# Designing a minibinder for a YrdC-like protein

The target was a YrdC-like domain-containing protein from Cytophagales.

Target sequence: MTPTNRDLIQALRQGQLIGIADETGWSVAADPQNETAVQQLIALKGATRNPYQLTVLAKNTDQVALYVAKMPDVGYDLVEYAELPLVVLFEGGKNVAAPADSGEIAIRKSLSEPVQFLLGGFGKGLLTLPFESFSLPEAAQNVVAYTLGEASRNFRKPRIMRLGSGGQIEFIRK

Starting binder: SEEEAIRRAAAEVDRLVDRYAPDAEEAEELREFLIEIAEGAVRRNGPGADSRPFKRRLRALVKRLAQ

Predicted starting complex, target first:
Amino acid sequence: MTPTNRDLIQALRQGQLIGIADETGWSVAADPQNETAVQQLIALKGATRNPYQLTVLAKNTDQVALYVAKMPDVGYDLVEYAELPLVVLFEGGKNVAAPADSGEIAIRKSLSEPVQFLLGGFGKGLLTLPFESFSLPEAAQNVVAYTLGEASRNFRKPRIMRLGSGGQIEFIRK
Amino acid sequence: SEEEAIRRAAAEVDRLVDRYAPDAEEAEELREFLIEIAEGAVRRNGPGADSRPFKRRLRALVKRLAQ
Repeated sequence: MTPTNRDLIQALRQGQLIGIADETGWSVAADPQNETAVQQLIALKGATRNPYQLTVLAKNTDQVALYVAKMPDVGYDLVEYAELPLVVLFEGGKNVAAPADSGEIAIRKSLSEPVQFLLGGFGKGLLTLPFESFSLPEAAQNVVAYTLGEASRNFRKPRIMRLGSGGQIEFIRK
Repeated sequence: SEEEAIRRAAAEVDRLVDRYAPDAEEAEELREFLIEIAEGAVRRNGPGADSRPFKRRLRALVKRLAQ
């Protein structure tokens, strides 16, 4: 049975996890401010030996700004105008219940219309554990309440870059 | 036209990278990324939109990478 957008939002607000398949493959998403849900993402990352950094999925630059304490102006341009999947590591994360690894926050703007619709209704970003995979691992399937989207063999691993508060760029994954 | 604005935006990025970027390999990757961003800006904002603030920020960013 396909969940409604309201079902997804209610699950997230209750601290449940959802699976998302989008332009980058499968991810598992949580309310970024729900401590229990965030700890479940961290536990899932450990259990699956997932090497990927937890990443905030945002609808637009207004949502990005909720999670970055010191946002360089060019950061808005990079996020707004990127037409392929891009993760930006910003200096100084906020409003996420996870421990900051180095004070950085990883953020990606969703390019998926169904995901943008979910993010709009939810009213804030989602903290995600990306798998960058065609299939959602069994361990992840066992902990999500719902899934959104469908697998695509044409998913793309996002480019990853670090953007310092002074506008410094470093490419982590080209 | 949108097509002409896109070509002009890409050419401007080329000039910035050629002028300020360090080596051939790094310059090529930076160029491709920034062309994508500039093309996205044209598609998002339209060919007639004022792009001067965006271009100033791109110039500053490219110059900083060259250091």

All structures and binding outcomes here were computed from modelled interfaces, not measured.

## The second helix and its neighbours

With phenylalanine in place of the binder's Glu36, the first variant was predicted to suffer a large loss in binding. Glutamate had formed a salt bridge with the target's Arg159 and hydrogen bonds to its backbone at Glu83 and Leu84. The ring offered only packing, probably a poor trade at such a polar site.

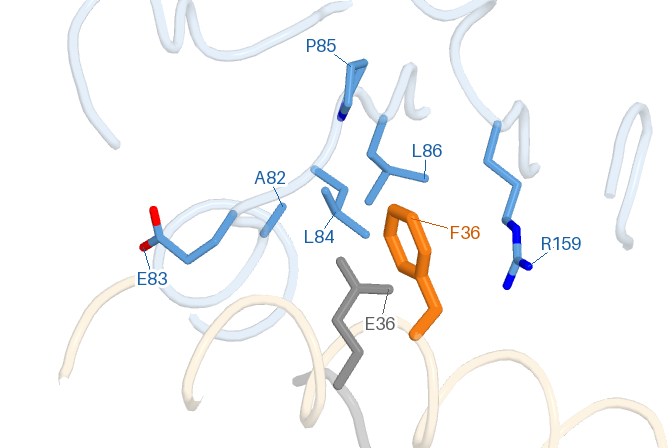
Phenylalanine in place of Glu36 near Glu83, Leu84 and Arg159, with the old side chain gray, the new one orange and target residues blue. Here and below, any dashes link polar atoms that lie close in one sampled model; the discussion ignores those that don't recur across predictions.

Given arginine in place of Glu29, asparagine in place of Glu36, methionine in place of Arg64 and isoleucine in place of Leu65, the next variant was expected to fall far short of the baseline, still the starting design. Arg29 brought like charge to the target's Lys174, and Asn36 lost the bridge to its Arg159. Both could have hurt, though neither was tested alone.

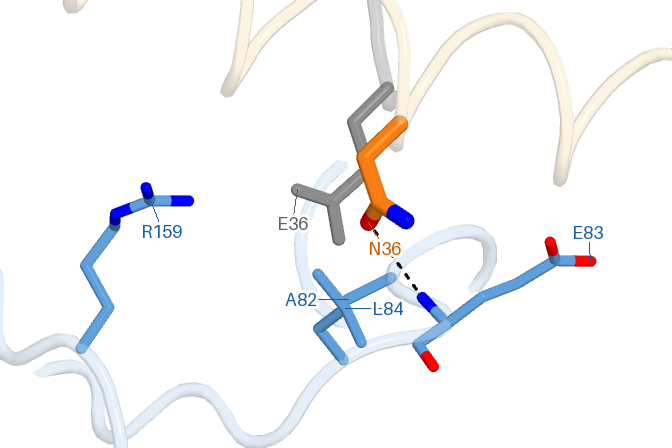
Asparagine in place of Glu36, beside the target's Glu83, Leu84 and Arg159.

## The third helix

Tyrosine in place of Arg64 meant much poorer predicted binding. It traded a hydrogen bond to the target's Gly166 backbone for one to Gln168, while the binder's Glu29 lost its salt bridge. The ring may have fitted awkwardly, but the contacts did not clearly explain so large a drop.

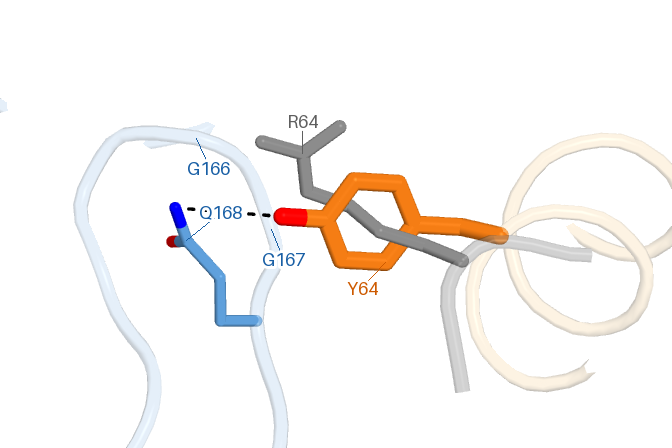
Tyrosine in place of Arg64, beside the target's Gly166, Gly167 and Gln168.

The variant with aspartate in place of Leu61 looked like a far worse binder in the model. Leucine had rested against the target's Val74 and Ile169. Aspartate lost Ile169 and sat near the target's Asp77, so a negative charge probably suited neither the greasy patch nor its acidic neighbour.

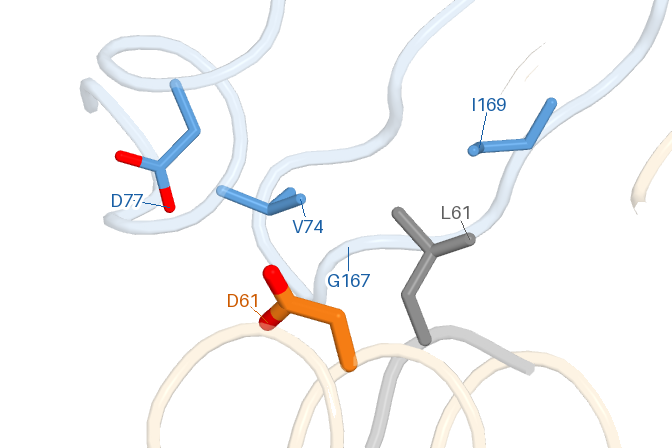
Aspartate in place of Leu61, near the target's Val74, Asp77 and Ile169.

## The hydrophobic centre and its charged edges

With aspartate in place of Glu29, tyrosine in place of both Phe33 and Arg43, and glycine in place of Arg44, predicted binding was far worse than the baseline's. No reliable pose emerged, leaving the cause open. Phe33 had nestled among the target's Leu78, Leu86, Arg159, Met161 and Phe171, while the two arginines had paired with its Glu83 and Glu80.

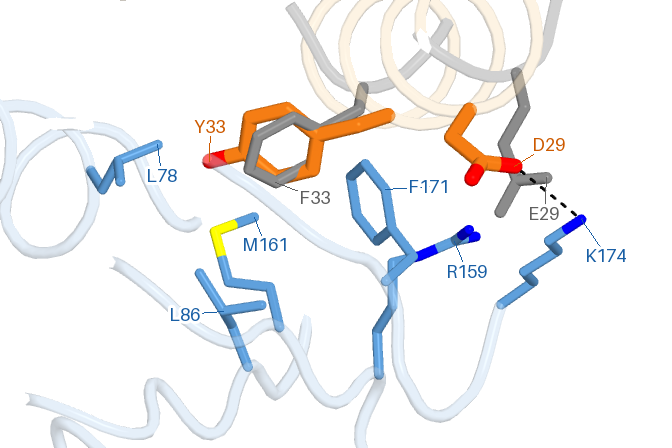
Tyrosine in place of Phe33 and aspartate in place of Glu29, with the target's Leu78, Leu86, Met161, Phe171 and Lys174.

Lysine in place of Arg44 brought a predicted gain and joined the baseline. It kept the salt bridge to the target's Glu80 and the packing against Tyr81, and added a hydrogen bond to Glu80's backbone. That fit may have outweighed the like charge of the target's nearby Lys109.

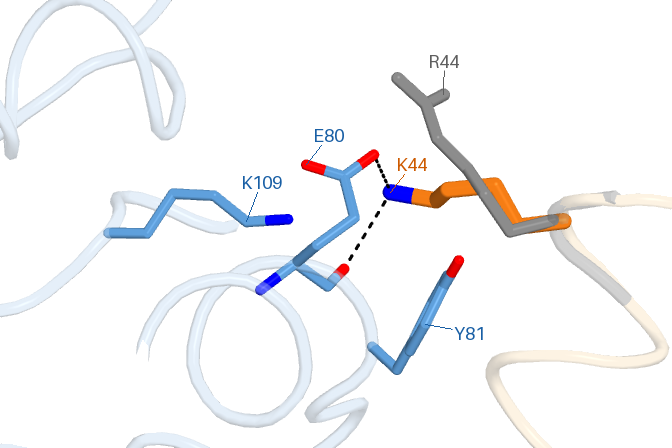
Lysine in place of Arg44, near the target's Glu80, Tyr81 and Lys109.

Given aspartate in place of Glu29, the variant was expected to fall short of this new baseline. Aspartate formed a salt bridge with the target's Lys174, which glutamate now merely touched, but the binder's Glu26 lost contact with the target's Phe171. An added charge pair was no guarantee of improvement.

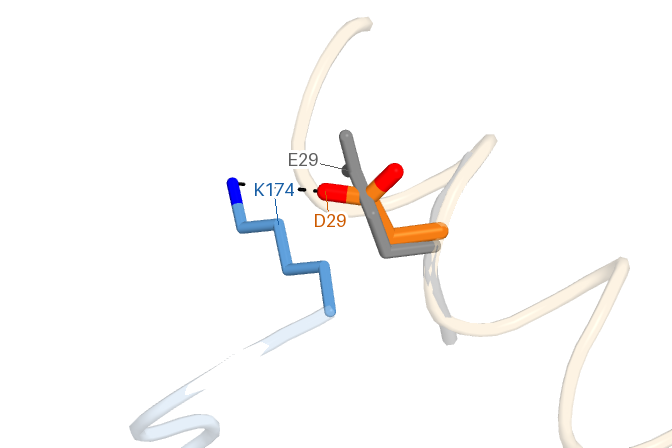
Aspartate in place of Glu29, beside the target's Lys174.

Combining aspartate in place of both Glu26 and Glu29, tyrosine in place of Ile37 and leucine in place of Ala41 gave much poorer predicted binding. Tyr37 made new hydrogen bonds to the target's backbone, but the pose shifted and the binder's Arg43 lost its bridge to the target's Glu83. Extra bulk against the target's Tyr81 may have contributed.

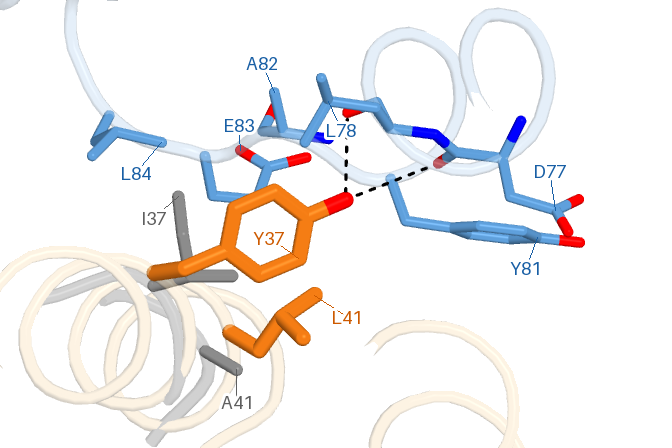
Tyrosine in place of Ile37 and leucine in place of Ala41 near the target's Leu78, Tyr81 and Ala82, with the old binder overlaid on the new pose.

The variant with leucine in place of Phe54 looked like a better binder in the model and became the baseline. Both side chains lay against the target's Asp77 and Tyr81, so the contacts did not explain the gain.

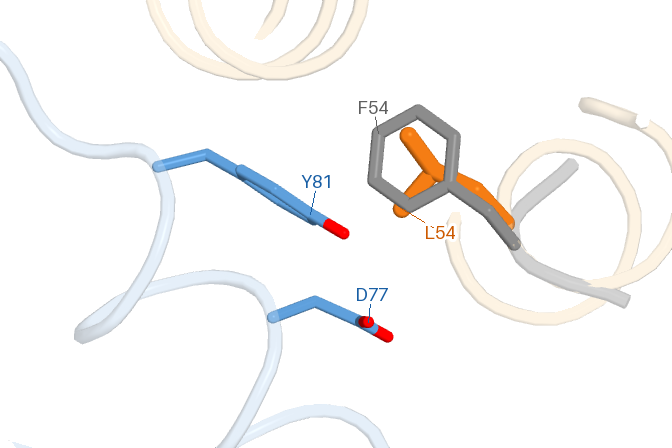
Leucine in place of Phe54, beside the target's Asp77 and Tyr81.

## Around the target's Phe171 and Lys174

With arginine in place of Leu30, predicted binding was far below the baseline's. Arginine still touched the target's Phe171, but the binder's Glu26 and Glu29 lost that ring, and Glu29 lost a bridge to the target's Arg159. A long, charged side chain seemingly disturbed a spot that suited leucine.

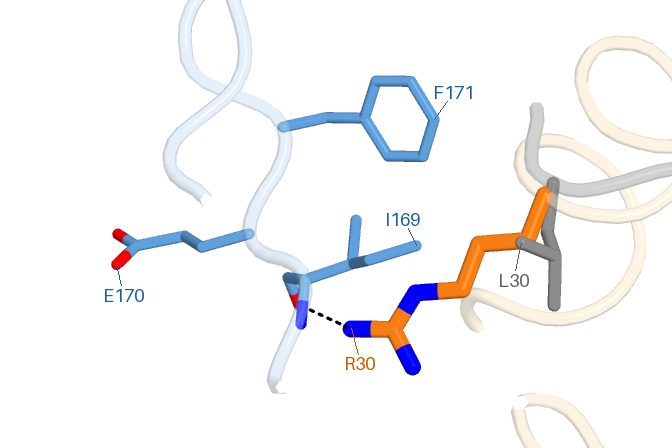
Arginine in place of Leu30, near the target's Ile169 and Phe171.

Aspartate in place of Glu29, tried on the updated baseline, made about no difference to predicted binding and was not kept. It swapped a salt bridge with the target's Arg159 for one with Lys174, apparently an even trade in this setting.

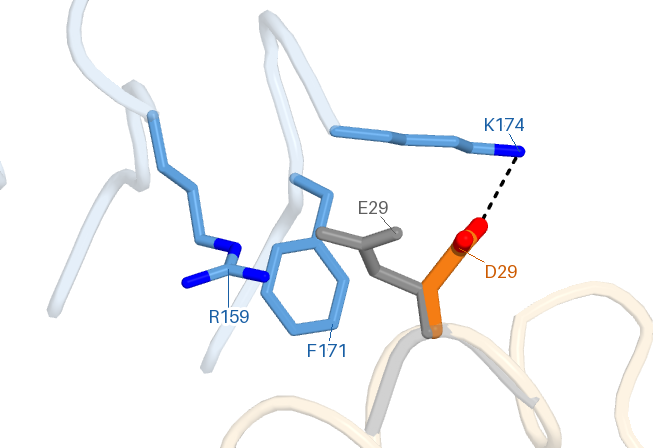
Aspartate in place of Glu29, with the target's Arg159, Phe171 and Lys174.

Given aspartate in place of Glu29, alanine in place of both Leu61 and Arg64, and phenylalanine in place of Leu65, the variant was expected to surpass the baseline, and all four mutations were carried forward. Leu65 had only grazed the target's Ile169, whereas Phe65 packed against both Ile169 and Phe171. The alanines gave up contacts but perhaps made room, and the binder's Glu26 joined Asp29 in pairing with the target's Lys174. Asp29 alone had been about neutral, which pointed to the third-helix mutations or the combination, without singling one out.

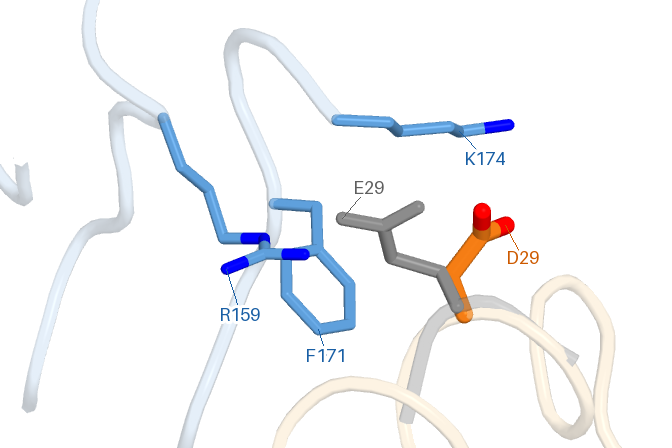
Aspartate in place of Glu29 in the combined variant, near the target's Arg159, Phe171 and Lys174.

## Along the target's helix, from Asp73 to Tyr81

Tryptophan in place of Ile37 led to much poorer predicted binding. Isoleucine had fitted against the target's Leu78, Tyr81 and Ala82. Tryptophan gained a hydrogen bond to the target's Asp77 backbone but lost Ala82, while the binder's Glu26 and Glu36 lost polar contacts. As with tyrosine earlier, a large ring may have been too bulky.

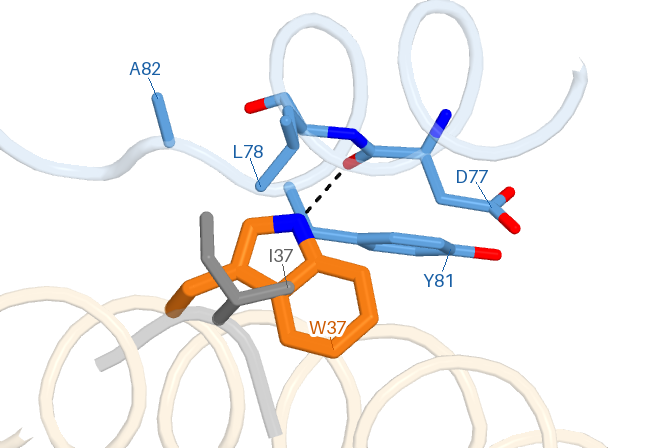
Tryptophan in place of Ile37, among the target's Asp77, Leu78, Tyr81 and Ala82.

The variant with valine in place of Arg57 looked like a worse binder in the model. Valine still touched the target's Val74 and Asp77 but no longer reached Asp73. Losing arginine's salt bridge to Asp77 was the likely cost.

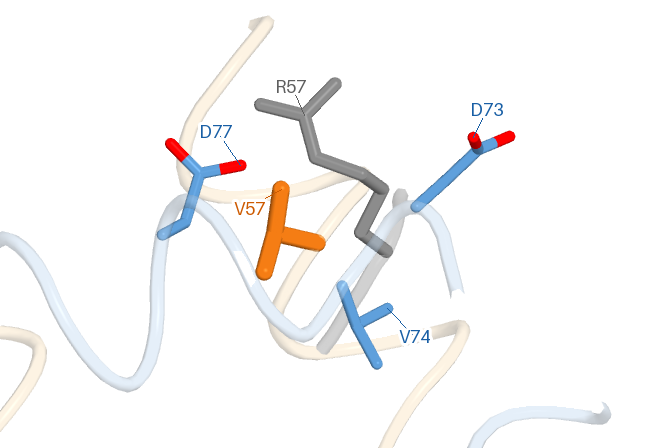
Valine in place of Arg57, beside the target's Asp73, Val74 and Asp77.

With alanine in place of Glu26, serine in place of Asp29, arginine in place of Lys44 and methionine in place of Arg57, predicted binding was far worse than the baseline's. The pose shifted, and the bridges to the target's Lys174 and Glu80 vanished. Arg44 took over the target's Asp77 and Met57 found hydrophobic partners, but these apparently did not compensate.

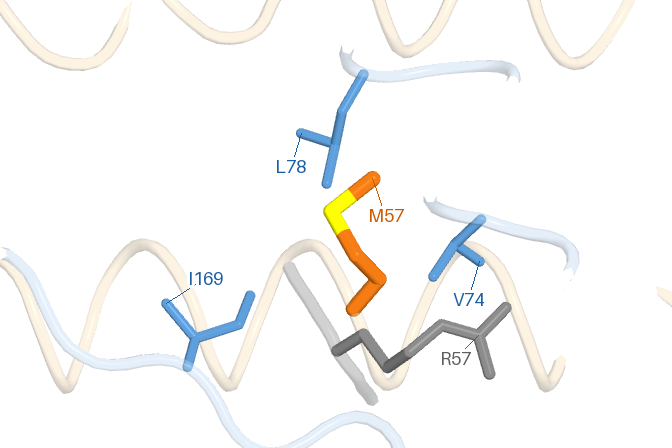
Methionine in place of Arg57 near the target's Val74, Leu78 and Ile169, with the old binder overlaid on the new pose.

Leucine in place of Asn45 left predicted binding about unchanged and was not adopted. It kept the packing against the target's Tyr81 without asparagine's hydrogen bond, suggesting that the bond was dispensable.

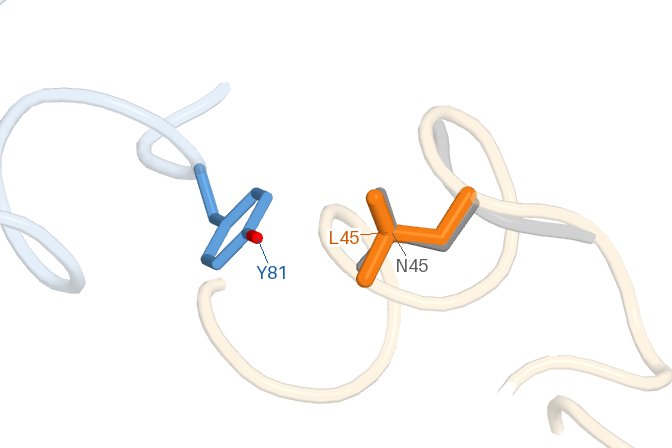
Leucine in place of Asn45, beside the target's Tyr81.

## The whole interface

The best design carried Asp29, Lys44, Leu54, Ala61, Ala64 and Phe65. It had a confidently modelled interface and was predicted to bind far better than the starting design.

Final binder: SEEEAIRRAAAEVDRLVDRYAPDAEEAEDLREFLIEIAEGAVRKNGPGADSRPLKRRLRAAVKAFAQ

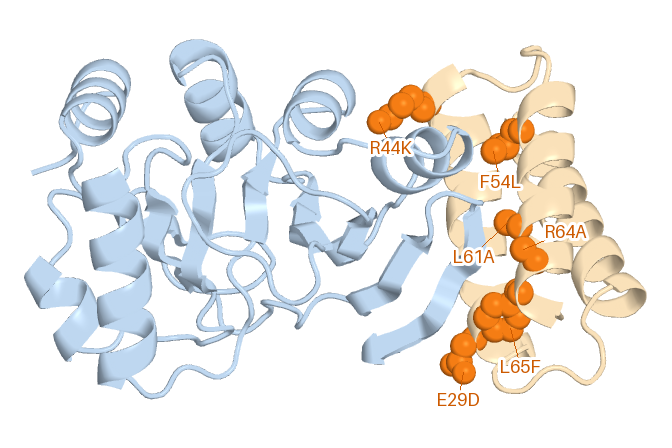
The final complex, with the target pale blue, the binder pale orange and side chains that differ from the start as orange spheres.

The predictions favored a hydrophobic centre on the binder: Phe33 against the target's Leu78, Leu86, Met161 and Phe171, a compact Ile37 against Leu78 and Tyr81, and Leu30 on Phe171. Phe33 was never changed alone, so its importance rested mainly on its contacts. On the third helix, they favored leucine at 54, and phenylalanine at 65 together with alanines at 61 and 64.

Around that centre, they favored complementary charges. Binder acids at 26 and 29 faced the target's Lys174, and Glu36 held its Arg159 and nearby backbone. The binder's Arg43, Lys44 and Arg57 met the target's Glu83, Glu80 and Asp77, respectively. The changes to avoid, by these predictions, were large rings at binder positions 36, 37 and 64, arginine at 30, aspartate at 61, and stripping away the charges at the rim.